Designing a nanobody against a Crp/Fnr family regulator

The site on this Crp/Fnr family transcriptional regulator from Thalassotalea euphylliae posed a problem of mixed chemistry. Leucines, phenylalanines and prolines lay beside both acidic and basic side chains, so a binder had to cover nonpolar surface while accommodating charges of either sign. All structures and binding effects described here came from computation, and none was measured.

Target sequence: MHNLHDLKTLLSPLLSLDDSLWQAWSTIVKPVSVAAGERLLHAGKQQTHFYIIKTGVVRFFYTLPDGKERNKAFFKEGDPIGSMSAYLTGSASSFCIETLAPCELYKIAVEDFNQLIAQYPPINDFLDNLTKQLFIRNERREGILLTGNAEARYQWLMDEEPWLLARQIPQYHIASYLSMDAVSLSRLKRKKC

Starting nanobody: EVQLLESGGGLVQPGGSLRLSCAASGRTSGIRQMGWFRQAPGKGREFVATIKDFGNPTYYGDSVKGRFTISRDNSKNTAYLQMNSLRAEDTAVYYCAAKTGGLLLLVSPELYDYWGQGTQVTVSS

In silico complex, binder last:
């Protein structure tokens, strides 16, 4: 059973929700249930929807020409889901988005969101803040991947995203995210747990 | 592991002020958001205020907006709640909470990862 009360609570601190803005926002949102392992966005395709996670876990990943995957990011309850770069540039997505667990999501068409922003300019402050947060997050991860060994990367994960270890996310997905093999990750978990 | 320790609670007369502190220790570098919740006897947990680690984003519950101010000293890993113009209905145990990771300012208690033990605030004449 889906109702929008939880979404209103989620959005209230991000937007100055008066009745008019909330009504407009609620008209464009569709609650959806999605099974684990579903692709929400395919690399090379135009992004037509954004999502907000009510429950569940989602990964972003790149697919190499040989079909191998490299995990870019993970997101959980309360997080917005989509490609910011594809949205801002109008380009096709460079990565895939996939559910790792059964998810309850709020689905929003990009076209409807663009019309909402045009009608309610203060939503741009939310988008600016989200862009800044994504930039900082990505720069921190890039730094540790370029400068750290496996132990430093694992320590970074424990400091920055400990929730990933608390969830039942397959170890090989976390290893991919840290650019290390699963044996190395398993060894580090035994020492640090 | 993050540990949160609240301080600054006590007894105060209506119209008075208190300043709560929440010191975070342990693996604090990943804390992106700190907040305050409160629970009065026989009631559920009520959102009070929250603050992100960067920028100005703060958010307040309707019952405290204009009277309470949240702030954060990242160098000390400490959040503060300045409570002014206190009323009897502000009487509650005040809990500090922290969230690691995440992109957005969140107010739902189930989305916070770490909680303090609480500090009692009593507003009585």
């Amino acid at each position: 059973m889906h109702n929008l009360h939880d979404l209103k609570t989620l959005l209230s601190p991000l937007l100055s929700l008066d009745d008019s803005l909330w009504q407009a926002w609620s008209t464009i949102v569709k609650p959806v249930s999605v099974a684990a392992g579903e692709r929400l966005l395919h690399a090379g395709k135009q992004q037509t929807h954004f999502y907000i996670i009510k429950t569940g876990v989602v990964r972003f990943f790149y697919t190499l020409p040989d079909g191998k995957e490299r995990n870019k990011a993970f997101f959980k309850e309360g997080d917005p889901i989509g490609s910011m770069s594809a949205y801002l540039t109008g380009s096709a997505s460079s990565f895939c988005i996939e559910t790792l667990a059964p998810c309850e999501l709020y689905k929003i068409a990009v076209e409807d969101f663009n019309q909402l922003i045009a009608q309610y300019p203060p939503i741009n402050d939310f988008l600016d803040n989200l862009t800044k947060q994504l930039f900082i997050r990505n720069e921190r991860r890039e730094g540790i991947l370029l400068t750290g060994n496996a132990e430093a990367r694992y320590q970074w994960l424990m400091d920055e995203e400990p929730w990933l270890l608390a969830r039942q996310i397959p170890q090989y997905h976390i290893a991919s995210y840290l650019s290390m093999d699963a044996v190395s990750l398993s060894r580090l978990k035994r020492k640090k747990c | 592991e993050v540990q949160l320790l609240e301080s600054g609670g006590g007894l105060v007369q209506p119209g008075g002020s208190l300043r709560l502190s929440c010191a975070a220790s342990g693996r604090t570098s990943g804390i992106r958001q700190m907040g305050w919740f409160r629970q009065a006897p026989g009631k559920g947990r009520e959102f009070v205020a929250t603050i992100k680690d960067f920028g100005n984003p703060t958010y307040y519950g309707d019952s405290v907006k204009g009277r309470f101010t949240i702030s954060r000293d990242n160098s000390k890993n400490t959040a503060y709640l300045q409570m002014n113009s206190l009323r009897a209905e502000d009487t509650a145990v005040y809990y500090c909470a922290a969230k690691t990771g995440g992109l957005l300012l969140l107010v739902s208690p189930e989305l916070y990862d770490y909680w303090g033990q609480g500090t009692q605030v009593t507003v009585s004449s």

Residues were numbered sequentially along each chain, without an antibody numbering scheme. Each step altered the best design so far, called the reference, which at first was the starting nanobody.

Step 1. L103→K changed a CDR3 leucine that nestled among target F75, P80, L130, Q133 and L134, its backbone hydrogen-bonded to D79. If this substitution went ahead, the reference was predicted to remain the better binder. The variant could not be placed reliably, probably because a charge was costly in such nonpolar surroundings.

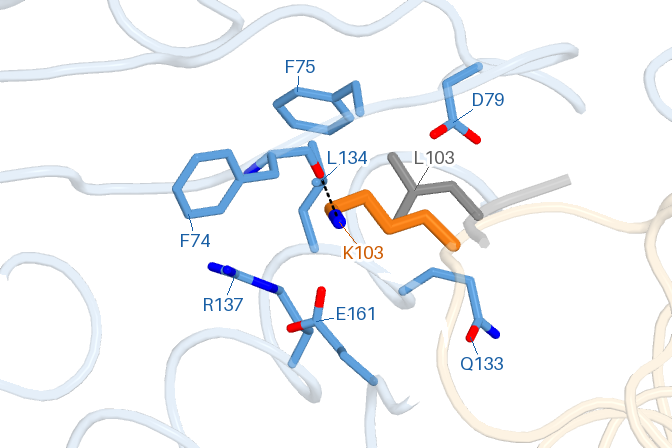
L103→K near target F75, Q133 and L134, with the old side chain in gray, the new one in orange and target residues in blue. These views use one predicted model apiece and draw its polar contacts as dashes; the text follows the consensus of the predictions, so the two can differ.

Step 2. L111→V shortened a CDR3 residue that only grazed target E77. Introduced into the binder, it compromised the predicted affinity and was dropped. The binding position became uncertain, which the loss of so marginal a contact did not explain.

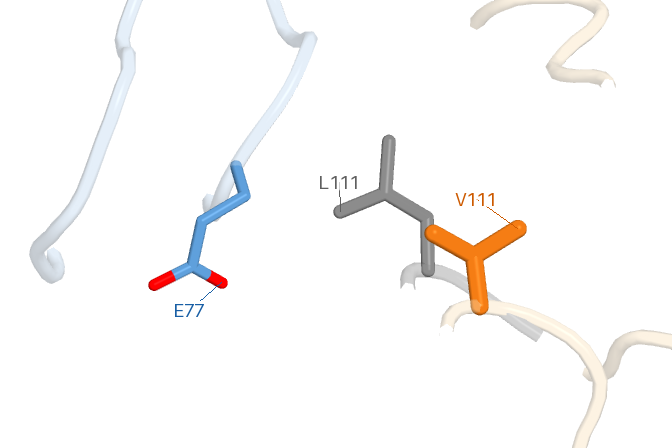
L111→V beside target E77.

Step 3. P57→S replaced a CDR2 proline that brushed target N129. Following this substitution, the target was expected to be bound better, and the variant became the reference. Serine touched N129 just as lightly, so the contacts offered no explanation, although removing the proline ring may have let the loop relax.

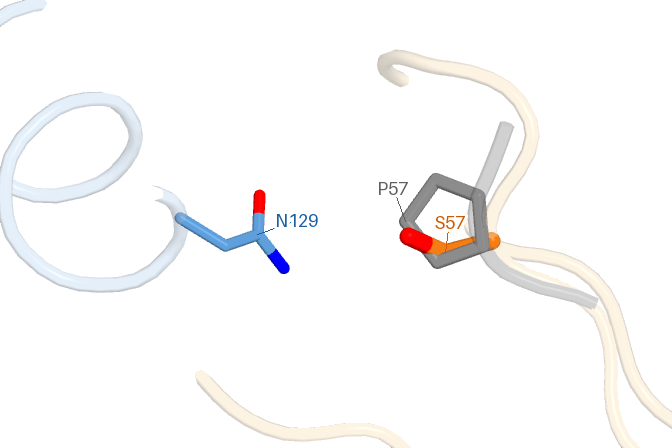
P57→S beside target N129.

Step 4. S57→T added a methyl group to that serine, still at the fringe of target N129. With it in place, the reference was roughly matched in predicted binding, and serine stayed. Threonine made the same faint contact, while binder L111 lost a contact with target E77. Either small hydroxyl side chain seemed acceptable here.

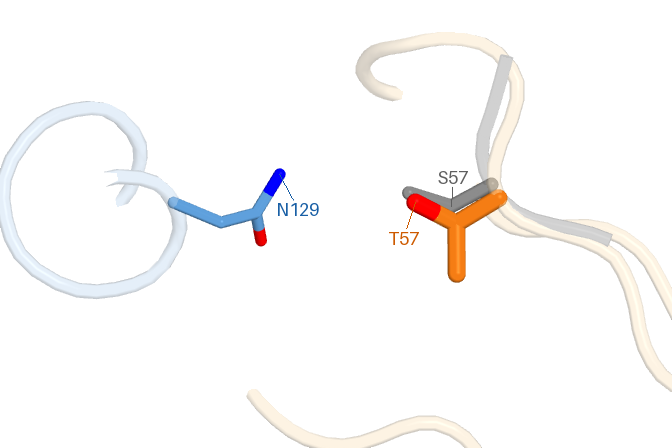
S57→T beside target N129.

Step 5. T100→D put an acid in CDR3 where threonine rested against target P162. The computed affinity fell, and the substitution was set aside. Aspartate kept the P162 contact and its backbone hydrogen-bonded to target K76, but binder R27 lost its contact with M158 and its salt bridge to D159. Negative charge probably sat poorly near the target's acidic D159 and E160.

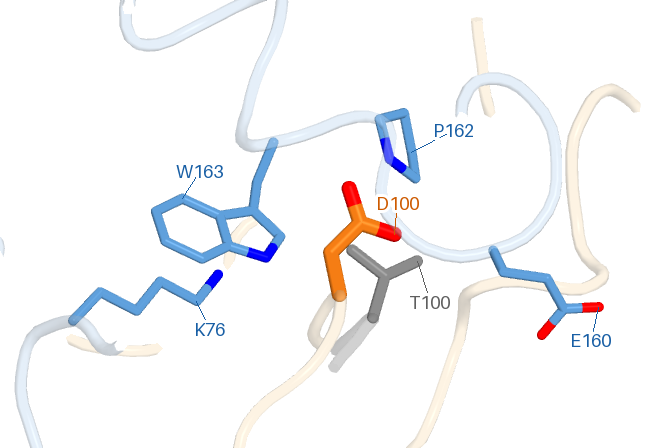
T100→D with target K76, E160, P162 and W163.

Step 6. T100→R gave the same position, next to target P162, a long basic side chain. After this change, the target was predicted to be bound better, and the variant became the reference. Arginine lay against D159 and P162 and hydrogen-bonded to the D159 backbone. Binder R27 gained a hydrogen bond to the target M158 backbone, and binder R32 settled against target R140. Reach and positive charge beside an acidic stretch apparently outweighed the lost links from binder G30, L103 and D113 to target D159, D79 and K76, respectively.

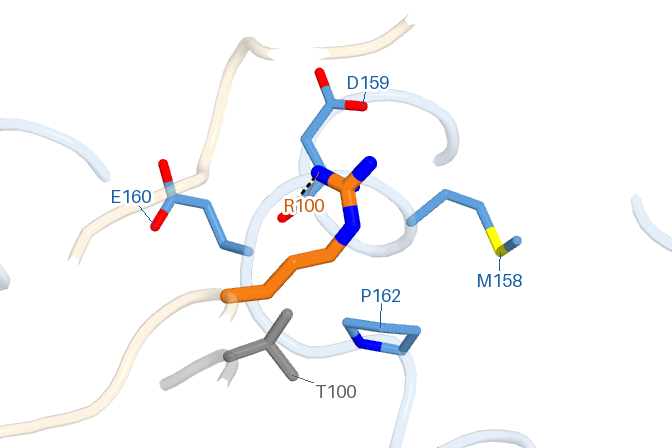
T100→R with target M158, D159, E160 and P162.

Step 7. R32→N replaced a CDR1 arginine that formed a salt bridge with target E160 and lay against target R140 despite their like charges. If it went ahead, the reference was expected to be by far the better binder, so arginine stayed. No dependable binding position emerged. Short, neutral asparagine presumably could replace neither the salt bridge nor the packing.

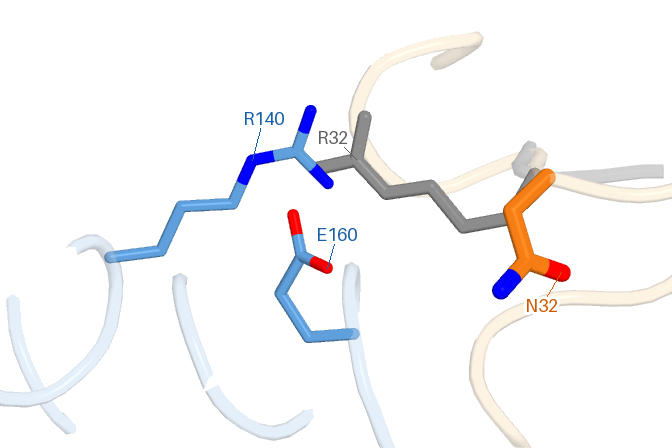
R32→N near target R140 and E160.

Step 8. L105→R altered a CDR3 leucine that skimmed target P13 and L14. Introduced into the binder, it weakened the modelled affinity and was not kept. Both the arginine and binder V107 gained contact with P13, but bringing a charge to this nonpolar patch may have cost more than the packing returned.

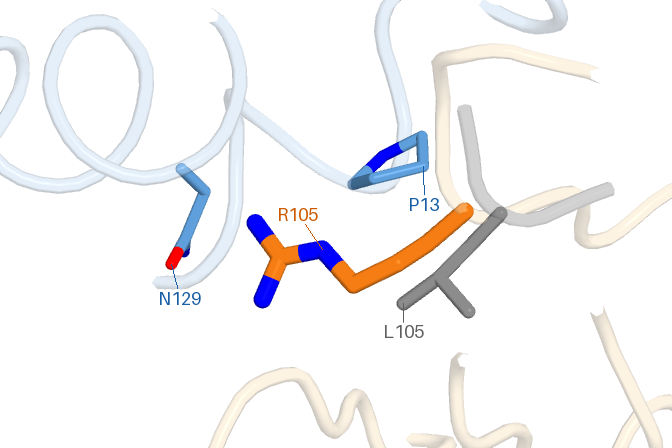
L105→R with target P13 and N129.

Step 9. L105→P + L111→Y changed two CDR3 leucines, the first lightly touching target P13 and L14, the second lacking a steady partner. Following these substitutions, the target was predicted to be bound better, and both entered the reference. Proline met L14, and tyrosine covered target E77 and G78. Binder Y59 traded target S12 for L14, while binder L106 and V107 reached target G78 and P13, respectively. Broader packing was a plausible cause, but neither substitution could be credited alone.

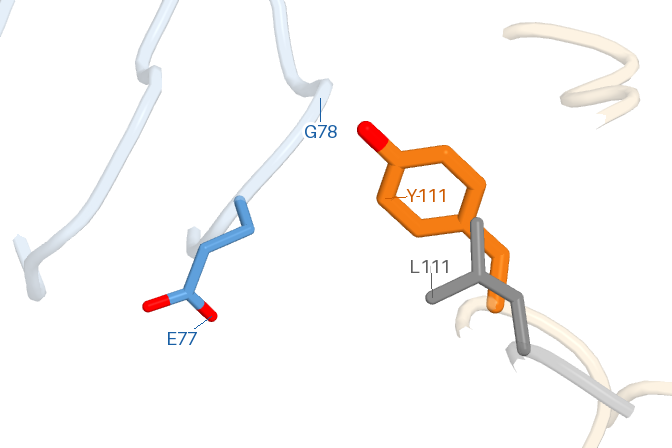
L111→Y beside target E77 and G78.

Step 10. L103→F enlarged the CDR3 residue seated among target F75, P80, L130, Q133 and L134. With this substitution, the reference remained much the better binder in the prediction, and leucine was retained. Phenylalanine touched the same residues. Binder G101 gained a backbone hydrogen bond with target E160, and binder Y111 lost target G78. These shifts hardly explained so large a drop, but the pocket may have fitted a rigid ring poorly.

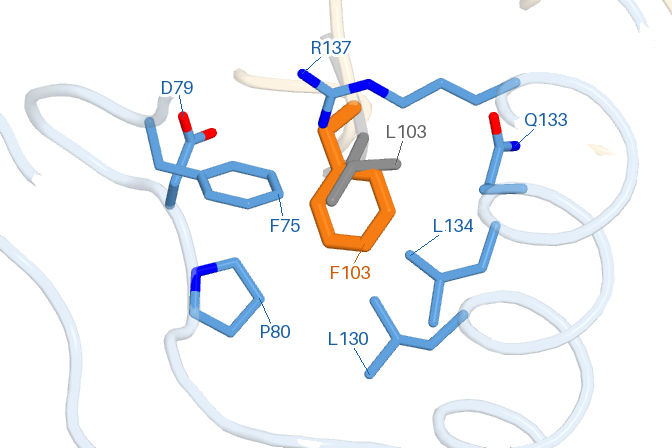
L103→F among target F75, P80, L130, Q133 and L134.

Step 11. D53→P replaced a CDR2 aspartate that formed a salt bridge with target R140. The computed affinity was severely compromised, and the substitution was discarded. The complex could no longer be modelled with confidence. Proline removed the charge that paired with R140 and may also have distorted the loop.

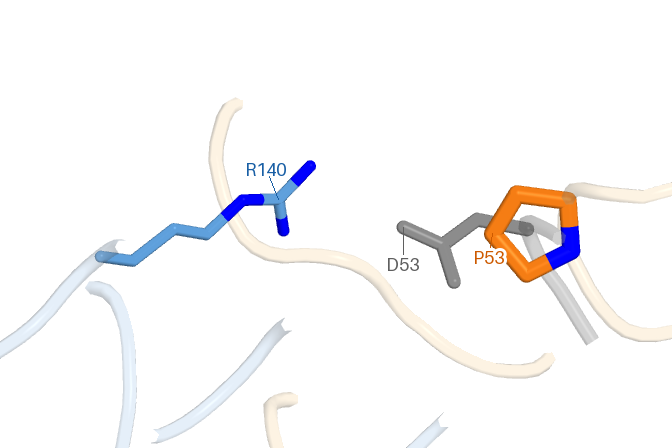
D53→P near target R140.

Step 12. R32→K kept the positive charge at the CDR1 position that contacted target E160 and R140. Following it, the target was expected to be bound far worse than by the reference, which stood. As with asparagine, the placement was unreliable. Charge alone thus seemed insufficient: arginine's flat guanidinium group may have been needed to lie against R140 while reaching E160.

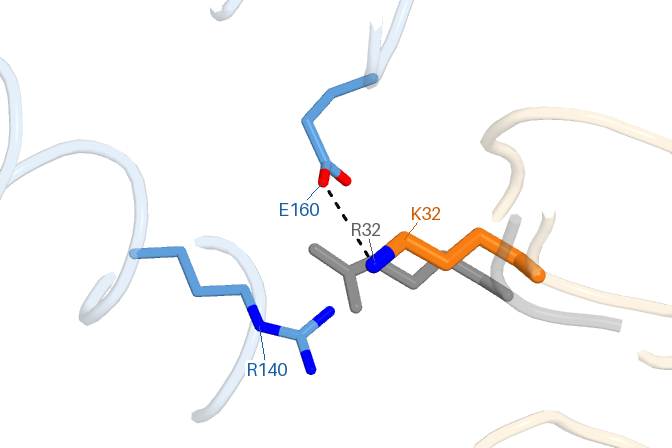
R32→K near target R140 and E160.

Step 13. G30→H + D53→P + L103→K altered a CDR1 glycine grazing target D159 and E160, the aspartate paired with target R140, and the leucine in the nonpolar pocket. If all three went ahead, the reference was predicted to bind far better than the variant, so none was kept. No credible pose was found. The latter two had each been harmful alone, leaving histidine's effect unknown.

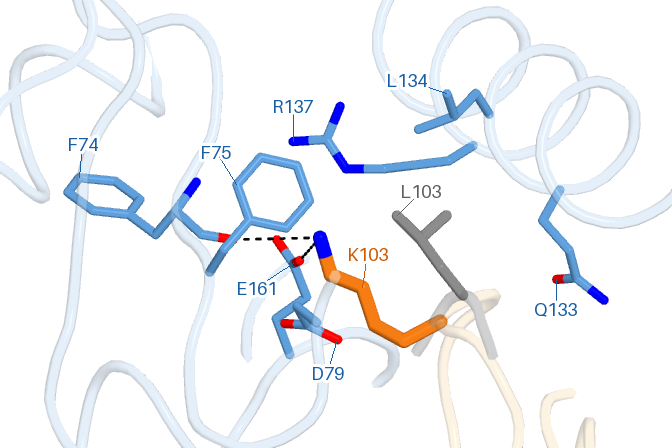
L103→K with target F75, D79, Q133, L134 and R137.

Step 14. G101→R added a large side chain in CDR3 where glycine just touched target E160. Introduced into the binder, it sharply lowered the predicted affinity and was dropped. Yet arginine formed salt bridges with target D79 and E161 and a hydrogen bond to the F74 backbone, and binder S29 gained contact with target D159. It also approached the positive target R137, and binder R27 lost its hydrogen bond to M158. Repulsion, crowding or the loss of glycine's flexibility may have outweighed the new bonds.

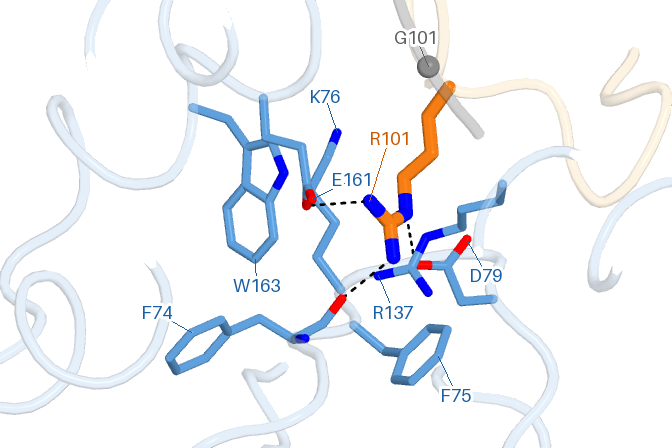
G101→R among target F74, D79, R137 and E161.

Step 15. R32→Y + D53→L + S57→R replaced the binder's salt-bridge partners for target E160 and R140, plus the serine near target N129 and Q133. After these changes, the target was expected to be bound far worse, and the reference held. The variant had no trustworthy placement. Losing both salt bridges was a likely cause, though the individual effects could not be separated.

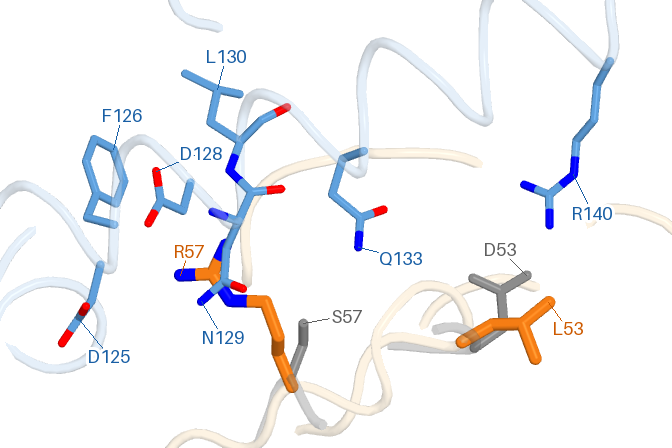
S57→R and D53→L with target N129, Q133 and R140, the variant laid onto the earlier design's pose.

Step 16. S57→R alone replaced the CDR2 serine that brushed target N129 and Q133. With it in place, the reference was predicted to be the better binder, and serine remained. Arginine lay against N129 and hydrogen-bonded to it, but came close to target K132, while binder Y59 lost target P13. Like-charge repulsion and added bulk probably outweighed the hydrogen bond.

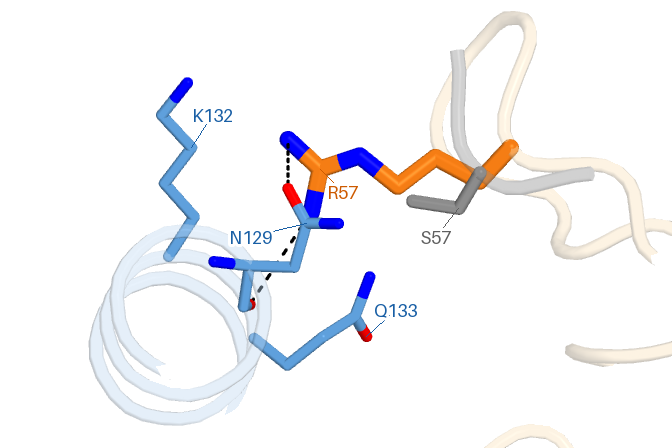
S57→R near target N129, K132 and Q133.

Step 17. S29→A + Y59→I + Y111→N changed a CDR1 serine grazing target D159, a CDR2 tyrosine against target P13 and L14, and the CDR3 tyrosine over target E77 and G78. Together they improved the computed affinity and were carried forward. Alanine still grazed D159, isoleucine kept P13 and L14, and asparagine had no steady partner. Binder L103, L104 and L106 lost contact with target F75, L14 and G78, respectively. The contacts did not explain the gain, and no single substitution could claim it.

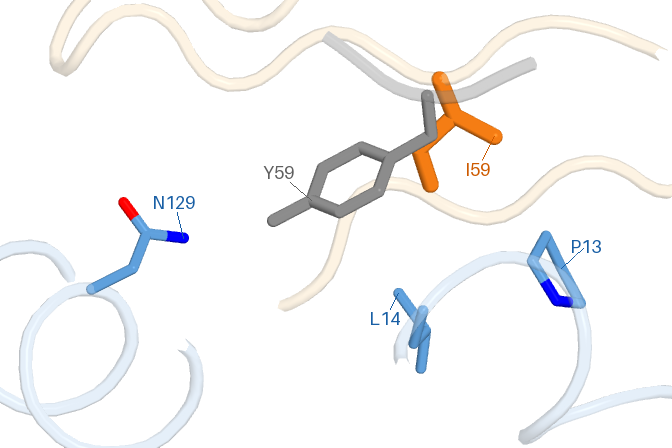
Y59→I with target P13, L14 and N129.

That variant was the best overall, with a confidently modelled interface and predicted binding far better than at the start. Relative to the starting nanobody, it carried S29→A + P57→S + Y59→I + T100→R + L105→P + L111→N.

Final nanobody: EVQLLESGGGLVQPGGSLRLSCAASGRTAGIRQMGWFRQAPGKGREFVATIKDFGNSTIYGDSVKGRFTISRDNSKNTAYLQMNSLRAEDTAVYYCAAKRGGLLPLVSPENYDYWGQGTQVTVSS

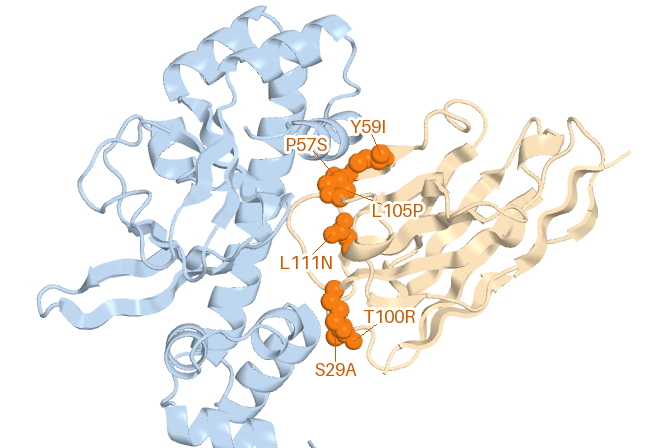
The whole final complex, with the target in pale blue, the binder in pale orange and side chains that differ from the start as orange spheres.

For the target's nonpolar surface, the predictions favored leucine at binder position 103, against P80, L130, Q133 and L134. Binder L104 covered target P80 and F126, and F54 lay along target K132, Q133 and I136, though neither was varied. The target's P13 and L14 were met by the compact nonpolar binder residues I59, P105 and V107.

For the charged surface, the predictions favored arginine at binder position 32 against target E160 and R140, aspartate at 53 paired with R140, and arginine at 100 beside target D159 and P162. The unvaried binder R27 also held D159. A small hydroxyl side chain suited position 57, where serine ultimately hydrogen-bonded to target N129, and glycine was preferred to arginine at 101.

The predictions argued against lysine or phenylalanine at binder position 103, an acid at 100, arginine at 57 or 105, and every replacement tried at 32 or 53. New hydrogen bonds and salt bridges were not enough to improve predicted binding when they came with a like charge nearby.